The starting design was an antibody Fv, modelled against a response regulator receiver protein from Maridesulfovibrio.

Target sequence: MKILIAEDELASRKYMSHVMESYGECALAENGIEAVASFKQALESGERFDLICMDIMMPEMNGIEALEEIRKLEKEHGITPKLEVRVMMTTALGDPANVMEAYYKGGATVYLTKPIDVIKIREAMVELKFLKKSLE

Starting design: VH: EVQLVESGGGLIQPGGSLRLSCAASGLTISGKSMSWVRQAPGKGLEWVSVIRSGGSTYYADSVKGRFTISRDNSKNTLYLQMNSLRAEDTAVYYCARLRSLDNSWGQGTLVTVSS VL: DIQMTQSPSSLSASVGDRVTITCQASQDIYFKLNWYQQKPGKAPKLLIYDASILQTGVPSRFSGSGSGTDFTFTISSLQPEDIATYYCQQSLSLPWTFGQGTRLEIK

Computed backbone of the complex, before any changes:
């Protein structure tokens, strides 16, 4: 699995990278502009990202704006909704009703509230259908 | 030109230990995901272990706790330390770069675990 | 663990024939499926990655398709040098798992 981690805060970025290495190979971005650029480069090279872990609040371009650009790039490249990159969005807000539901098509996007831990990440990976729900 | 050369295979008794080496040339292994894959005689392929670009290591359940993957960046060499060997560990062991864009395999080294 | 089931387990065909091998994953693996060719006594060679993308230097008679759980590998016109065992492999999550293999023979 190829994973893009977009997080502006160094400690959070290192934490997410450490946890997500159990799931796949991680690339890092410090803001939404870098995230979109990295995604575009990977898409054009023929080695797409499978998962993006993206903080909503970032400088330059926030996570919602970055996701909009990424979905536009996918559409331009003929990627069907079933094959869209899966996205894990992190937010400090506990109100999911204000999250952009337009991006939640076919289970391609999930939202997590801070603080993030390995259990929340695993549950998100199950919801994104990268893992089966375990009996344990 | 990428070349991966495995060494250290041989005949060992059950319970014994071996260390496999994979010398890389044309590819710098530092900061790259590198794997071991094995194939028992006449059988299919089984992934054994990976060391991620960030240095984290992961193992198949069949070898977890007995095998340790590592690398020496100064020697551009990947290692597999195999302890408490069992007959079912008998296989050709491949060193591999499994990334799609620069996929590369060595020719393998045979490990035989037999009384 | 994600189980990969190949069909058929062995196949005999004539030069020039269209050959089809299928691979089924025990769960949705997106597009993360690779096809390897292994000739006797040799290391595996990656032919196709991400279900349908042909590796550099691989002849165009090889192709792949599918997504989700069902994938297909095709040789459009079988050549004598294509005698090998073919493996699918999921690349989505650890442990990375391979199909049982399909041994291809020439009549």
């Amino acid at each position: 699995m190829k994973i893009l981690i977009a997080e502006d805060e160094l400690a959070s970025r290192k934490y997410m990278s450490h946890v997500m290495e159990s799931y796949g190979e991680c690339a890092l971005a410090e803001n939404g502009i870098e995230a979109v650029a990295s995604f575009k480069q990977a898409l054009e090279s023929g080695e797409r990202f499978d998962l993006i872990c993206m903080d909503i609040m970032m400088p330059e371009m926030n996570g919602i704006e970055a996701l909009e650009e990424i979905r536009k790039l996918e559409k331009e490249h003929g990627i069907t909704p079933k094959l869209e990159v899966r996205v894990m969005m992190t937010t400090a807000l506990g109100d999911p009703a204000n999250v952009m539901e337009a991006y939640y098509k076919g289970g391609a996007t999930v939202y997590l509230t801070k603080p993030i831990d390995v259990i929340k990440i695993r549950e998100a990976m199950v919801e994104l259908k990268f893992l089966k729900k375990s009996l344990e | 030109e990428v070349q991966l050369v495995e060494s250290g295979g041989g005949l060992i008794q059950p319970g014994g230990s071996l260390r496999l080496s994979c010398a890389a040339s044309g590819l710098t292994i530092s900061g790259k995901s590198m794997s071991w894959v094995r194939q028992a005689p006449g059988k299919g392929l089984e992934w054994v272990s990976v060391i991620r670009s960030g240095g984290s290591t992961y193992y198949a359940d069949s070898v977890k706790g007995r095998f340790t993957i590592s690398r020496d960046n100064s020697k551009n060499t990947l290692y597999l330390q195999m302890n408490s060997l069992r007959a079912e560990d008998t296989a050709v062991y491949y060193c591999a770069r499994l990334r799609s864009l620069d996929n590369s395999w060595g020719q393998g080294t045979l490990v035989t675990v037999s009384s | 663990d994600i189980q990969m089931t190949q069909s058929p387990s062995s196949l005999s065909a004539s030069v020039g024939d269209r050959v089809t091998i299928t691979c089924q994953a025990s769960q949705d693996i997106y597009f993360k499926l690779n096809w390897y060719q292994q000739k006797p006594g040799k290391a595996p060679k990656l032919l196709i990655y991400d279900a349908s993308i042909l590796q550099t230097g691989v002849p165009s008679r090889f192709s792949g398709s599918g997504s989700g759980t069902d994938f297909t590998f095709t040789i459009s016109s079988l050549q004598p040098e294509d005698i090998a065992t073919y493996y699918c492999q999921q690349s989505l999550s650890l442990p990375w798992t391979f199909g049982q293999g399909t041994r291809l023979e020439i009549k």

Binder residues carry HC (heavy chain) or LC (light chain) and are numbered sequentially along each chain, not by an antibody scheme. Residues without a chain label belong to the target. Whether each edit raised or lowered binding was computed, as were the structures, and nothing was measured.

In the starting model, HC Arg52, HC Ser56 and HC Tyr58 of CDR-H2 lay against the target helix carrying Glu21 and Ser22. HC Ser33 and HC Ser53 hydrogen-bonded to Glu25 on the following strand, and HC Arg99 formed a salt bridge with Glu47. CDR-L1 met target loops at Arg48, Asp50, Leu83 and Lys132, while CDR-L3 held Met1 through backbone hydrogen bonds.

## Round 1: HC Gly54→Phe

HC Gly54→Phe gave a large predicted loss. The glycine in CDR-H2 had only grazed Glu21, and the variant could not be placed reliably on the target. The loop may have needed glycine's small size or backbone freedom.

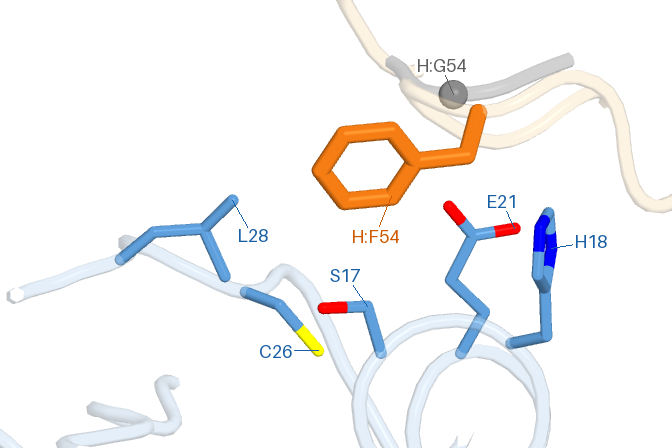
HC Gly54→Phe, with the old residue in gray, the new side chain in orange and target residues, including His18 and Glu21, in blue. Only one of the repeated predictions is pictured each time, with dashes for its possible hydrogen bonds; the text follows the consensus of the predictions, so the two can differ.

## Round 2: HC Ser53→Met

With HC Ser53→Met, the design was predicted to bind much more weakly. This CDR-H2 serine had hydrogen-bonded to Glu25. The long methionine may have been hard to accommodate, but no dependable complex emerged to show the cause.

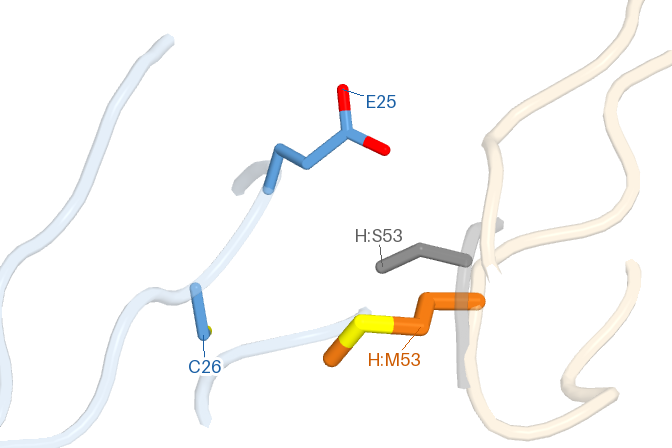
HC Ser53→Met beside target Glu25 and Cys26.

## Round 3: LC Gln27→Phe

LC Gln27→Phe brought a predicted gain and was carried forward. From CDR-L1, glutamine had rested against Lys132 alone, whereas phenylalanine reached Lys129, Phe130, Leu131 and Lys132. The ring probably covered more of the nonpolar surface on this loop, to which the long carbon chains of lysines can also contribute.

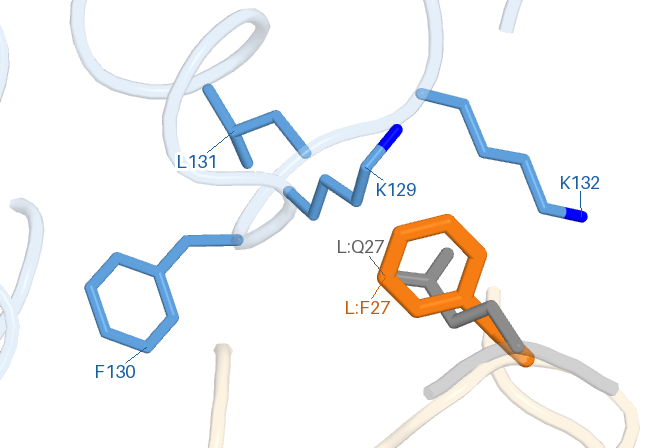
LC Gln27→Phe with target Lys129, Phe130, Leu131 and Lys132.

## Round 4: HC Arg52→Tyr

Predicted affinity decreased sharply with HC Arg52→Tyr. In the best design so far, this arginine hydrogen-bonded to the Glu21 backbone and formed a salt bridge with Glu25. Tyrosine lay against Glu21, Gly24 and Glu25 but made neither bond, and hydrogen bonds from HC Ser53 and LC Tyr49 also disappeared. New salt bridges from HC Arg97 and HC Arg99 to Glu25 did not compensate, suggesting that the placement of positive charge mattered on this acidic patch.

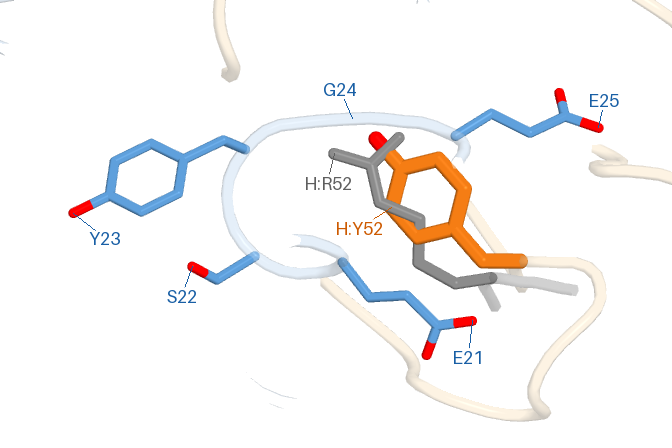
HC Arg52→Tyr with target Glu21, Gly24 and Glu25.

## Round 5: LC Tyr49→Glu

The framework edit LC Tyr49→Glu produced a large predicted loss. Tyrosine had hydrogen-bonded to the backbone of Gly46, and the variant's position on the target was uncertain. Glutamate normally cannot donate a side-chain hydrogen bond, and it may also have been repelled by the neighbouring Glu47.

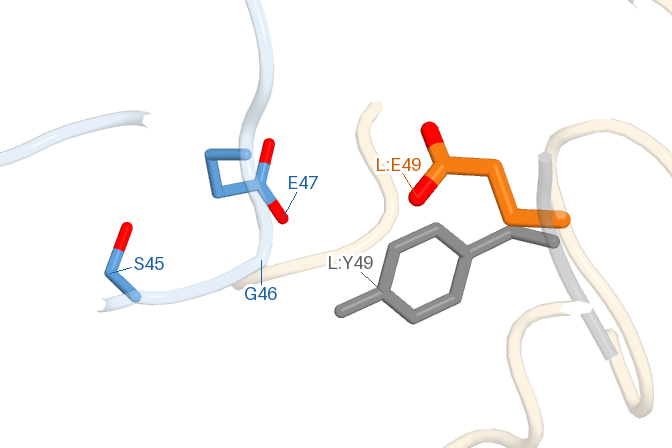
LC Tyr49→Glu near target Ser45, Gly46 and Glu47.

## Round 6: HC Tyr58→Asn

The HC Tyr58→Asn variant was predicted to bind far more weakly. Tyrosine had covered Glu21 and Ser22 and hydrogen-bonded to the Ser22 backbone. No trustworthy arrangement was found with asparagine, which was plausibly too small to replace the ring against the helix.

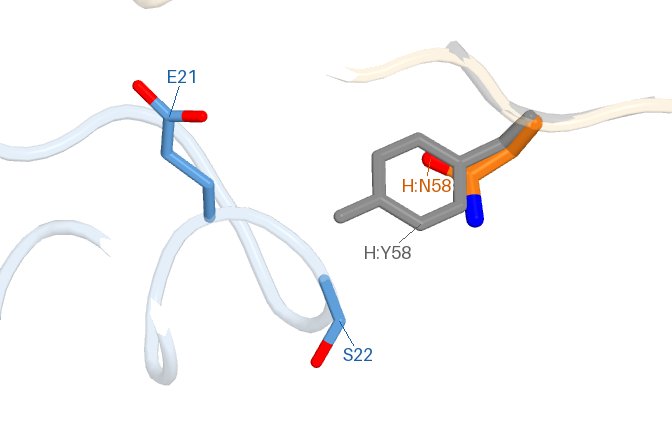
HC Tyr58→Asn, overlaid on the earlier design's pose, with target Glu21 and Ser22.

## Round 7: HC Ser56→Asn

Predicted affinity increased with HC Ser56→Asn, which joined LC Phe27 in the best design so far. Serine had touched and hydrogen-bonded to Glu21. Asparagine kept those contacts and added hydrogen bonds to both the side chain and the backbone of His18. Its amide, with a donor and an acceptor, apparently let CDR-H2 span two residues about one helical turn apart.

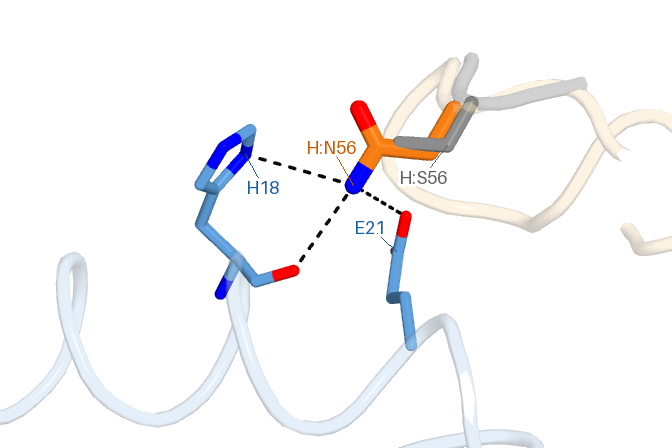
HC Ser56→Asn with target His18 and Glu21.

## Round 8: HC Arg52→Tyr / LC Tyr30→Phe / LC Phe31→Tyr

Together, these three edits gave a predicted loss. HC Tyr52 again lacked arginine's bond to the Glu21 backbone, and HC Ser53 lost its bonds to Glu25. In CDR-L1, LC Phe30 stayed against Arg86 and Phe130 but gave up a hydrogen bond to the Leu128 backbone, while LC Tyr31 added one to Asp50. Round 4 made the heavy-chain edit a likely contributor, although the effects were not separated here.

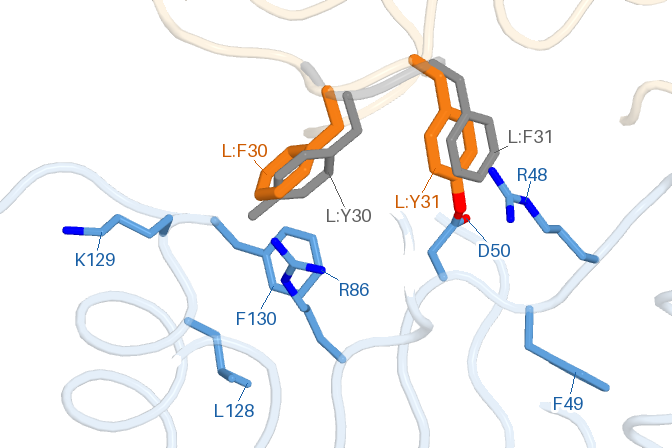
LC Tyr30→Phe / LC Phe31→Tyr with target Arg48, Asp50, Arg86, Leu128 and Phe130.

## Round 9: HC Ser33→Asp

HC Ser33→Asp, in CDR-H1, decreased predicted affinity. A hydroxyl that had hydrogen-bonded to Glu25 became a negative charge right beside it, and HC Ser53 lost its bonds to the same glutamate. Repulsion between the carboxylates probably outweighed the new contacts made by HC Arg97 and HC Ser100.

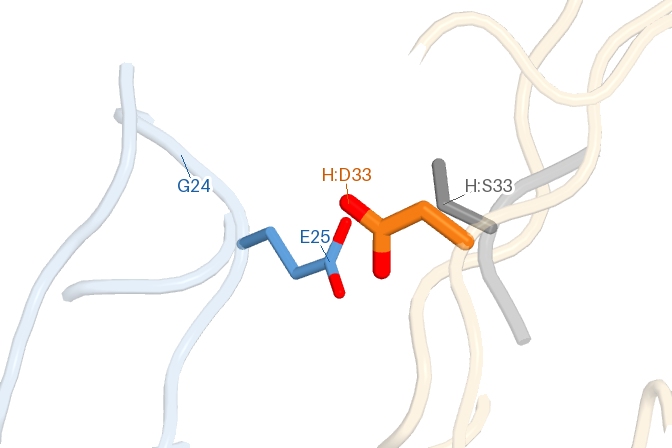
HC Ser33→Asp beside target Gly24 and Glu25.

## Round 10: LC Phe27→Gln

Restoring the original residue with LC Phe27→Gln led to a predicted loss. Contact with the stretch from Lys129 to Lys132 shrank back to Lys132, supporting the view that the ring's broader coverage still mattered with HC Asn56 present.

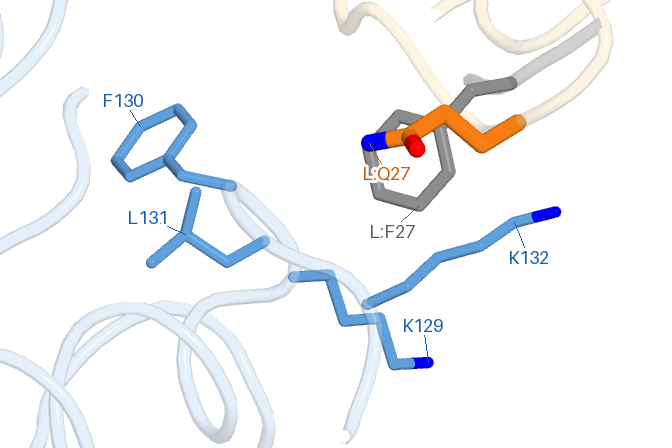
LC Phe27→Gln with target Lys129 through Lys132.

## Round 11: HC Arg99→Tyr

With HC Arg99→Tyr, the design was predicted to bind more weakly. The CDR-H3 arginine had lain against Glu47 and formed a salt bridge with it, whereas tyrosine rested on Glu25. A neutral ring seemed a poor exchange for a charge pair on this acidic surface.

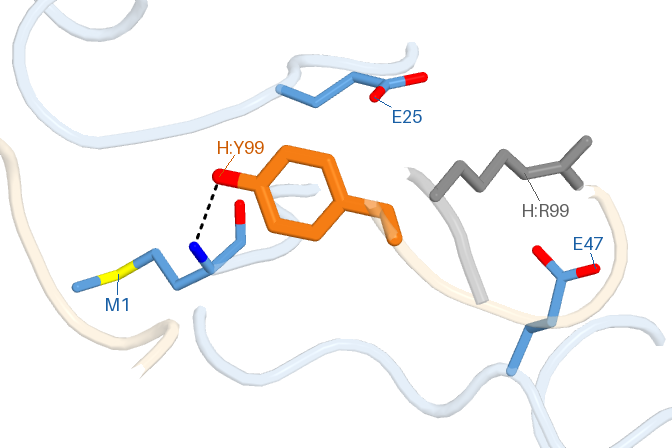
HC Arg99→Tyr with target Met1, Glu25 and Glu47.

## Round 12: HC Tyr58→Phe / LC Tyr30→Arg / LC Lys32→Arg

This combination yielded a predicted gain, and all three edits were kept. HC Phe58 still covered Glu21 and Ser22 without the hydroxyl's hydrogen bond. Taken with round 6, this suggested that the ring was the important part.

LC Arg30 gave up tyrosine's bond to the Leu128 backbone, but formed a salt bridge with Asp50, hydrogen-bonded to the Glu84 backbone and lay along Leu83 and Phe130. It also came close to the like charges of Arg48 and Arg86. LC Arg32 preserved lysine's salt bridge with Asp50 and added a bond to the Arg48 backbone. Arginine's several donors can serve a carboxylate and a backbone carbonyl at once, which may have suited these loops, though no single edit could be credited.

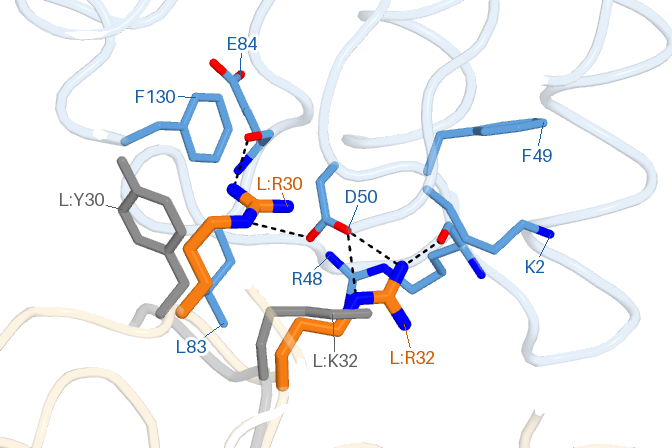
LC Tyr30→Arg / LC Lys32→Arg with target Arg48, Asp50, Leu83, Glu84 and Phe130.

## Round 13: HC Ser53→Ile

HC Ser53→Ile left predicted affinity about the same and was not adopted. Serine's side-chain and backbone hydrogen bonds to Glu25 gave way to packing against that residue, which may have offset their loss. Those bonds were evidently dispensable here, so methionine's result in round 2 may have reflected its shape.

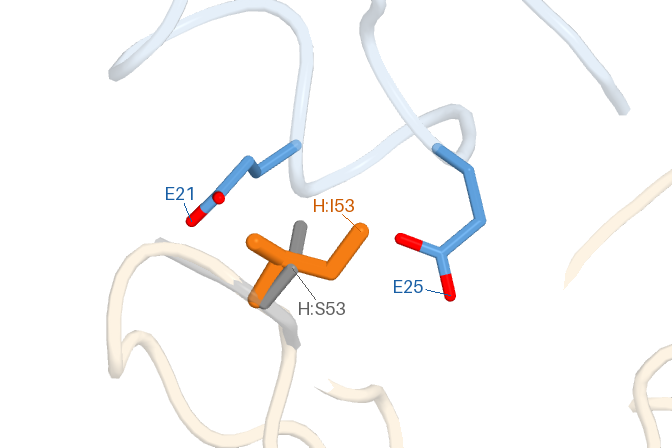
HC Ser53→Ile with target Glu21 and Glu25.

## Round 14: HC Arg52→Tyr / HC Phe58→Tyr / HC Arg99→Gly

Predicted affinity decreased with these three edits. HC Tyr58 regained its bond to the Ser22 backbone, but HC Tyr52 lacked the bond to the Glu21 backbone, and HC Gly99 made no lasting contact in place of the Glu47 salt bridge. HC Ser53 and HC Asn56 also lost hydrogen bonds. Removing two arginines from an acidic face was a plausible cause, though their shares were unknown.

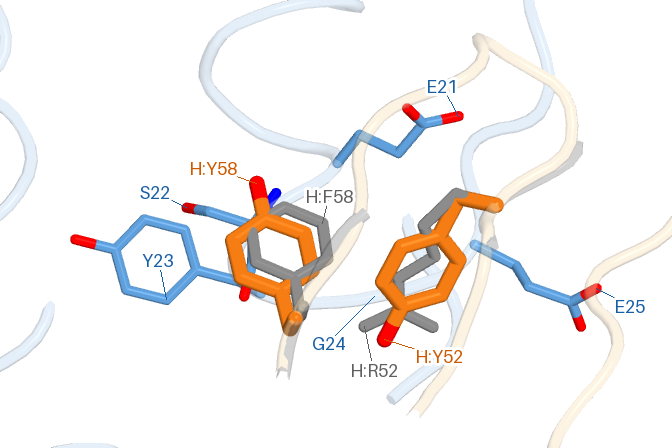
HC Arg52→Tyr / HC Phe58→Tyr with target Glu21, Ser22, Gly24 and Glu25.

## Round 15: LC Arg30→Leu

LC Arg30→Leu resulted in a predicted loss. Leucine only brushed Asp50, Leu83, Phe130 and their neighbours, without arginine's salt bridge or its bond to the Glu84 backbone. Arginine's reach and polar contacts appeared to be worth more than any repulsion from Arg48 and Arg86.

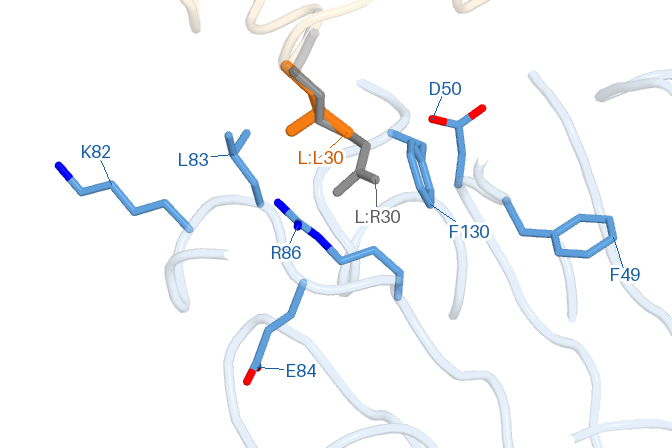
LC Arg30→Leu with target Asp50, Leu83, Glu84, Arg86 and Phe130.

## Round 16: LC Arg32→Leu

The LC Arg32→Leu variant was predicted to bind much more weakly. Leucine still touched Asp50, but the salt bridge and the bond to the Arg48 backbone were gone. Covering a carboxylate with a nonpolar group is generally costly, and the larger loss suggested that this arginine mattered more than LC Arg30.

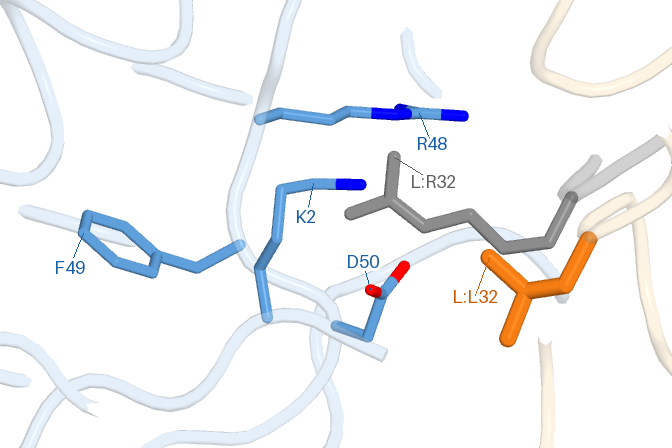
LC Arg32→Leu with target Arg48, Phe49 and Asp50.

## Round 17: HC Arg52→Gln / LC Arg30→Ser / LC Phe31→Asp

These edits gave a predicted loss, and the binder shifted on the target. HC Gln52 touched Glu25 instead of bonding to Glu21, and LC Ser30 lost the Asp50 salt bridge and scarcely reached Leu83. LC Asp31 replaced ring packing on Arg48 with a salt bridge, but HC Ser33, HC Gly54 and HC Asn56 each lost a hydrogen bond. With so much rearranged, the loss could not be assigned to one edit.

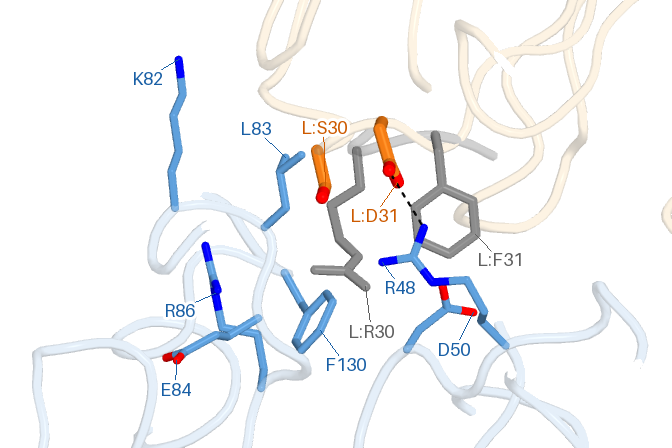
LC Arg30→Ser / LC Phe31→Asp with target Arg48, Asp50 and Leu83.

## The final design

The best design overall came from round 12 and carried HC Ser56→Asn / HC Tyr58→Phe / LC Gln27→Phe / LC Tyr30→Arg / LC Lys32→Arg. It was predicted to bind far more tightly than the start, with a confidently modelled interface.

Final design: VH: EVQLVESGGGLIQPGGSLRLSCAASGLTISGKSMSWVRQAPGKGLEWVSVIRSGGNTFYADSVKGRFTISRDNSKNTLYLQMNSLRAEDTAVYYCARLRSLDNSWGQGTLVTVSS VL: DIQMTQSPSSLSASVGDRVTITCQASFDIRFRLNWYQQKPGKAPKLLIYDASILQTGVPSRFSGSGSGTDFTFTISSLQPEDIATYYCQQSLSLPWTFGQGTRLEIK

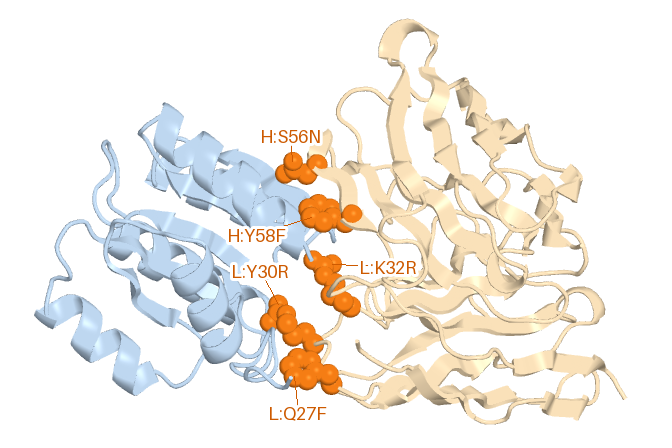
The final complex, with the target pale blue, the binder pale orange and side chains that differ from the start as orange spheres.

The predictions favored positive charges and hydrogen-bond donors facing the target's acidic residues: HC Arg52 by Glu21, HC Arg99 at Glu47, and LC Arg30 and especially LC Arg32 at Asp50. They also favored neutral polar groups, with HC Ser33 at Glu25 and HC Asn56 spanning His18 and Glu21. Aromatic rings suited HC position 58, against the helix, and LC position 27, along Lys129 to Lys132. HC position 53 accepted serine or isoleucine.

By the same predictions, the edits to avoid were acidic residues at HC position 33 or LC position 49, phenylalanine in place of HC Gly54, methionine at HC position 53, loss of either of the two rings, and neutral replacements for the four interface arginines.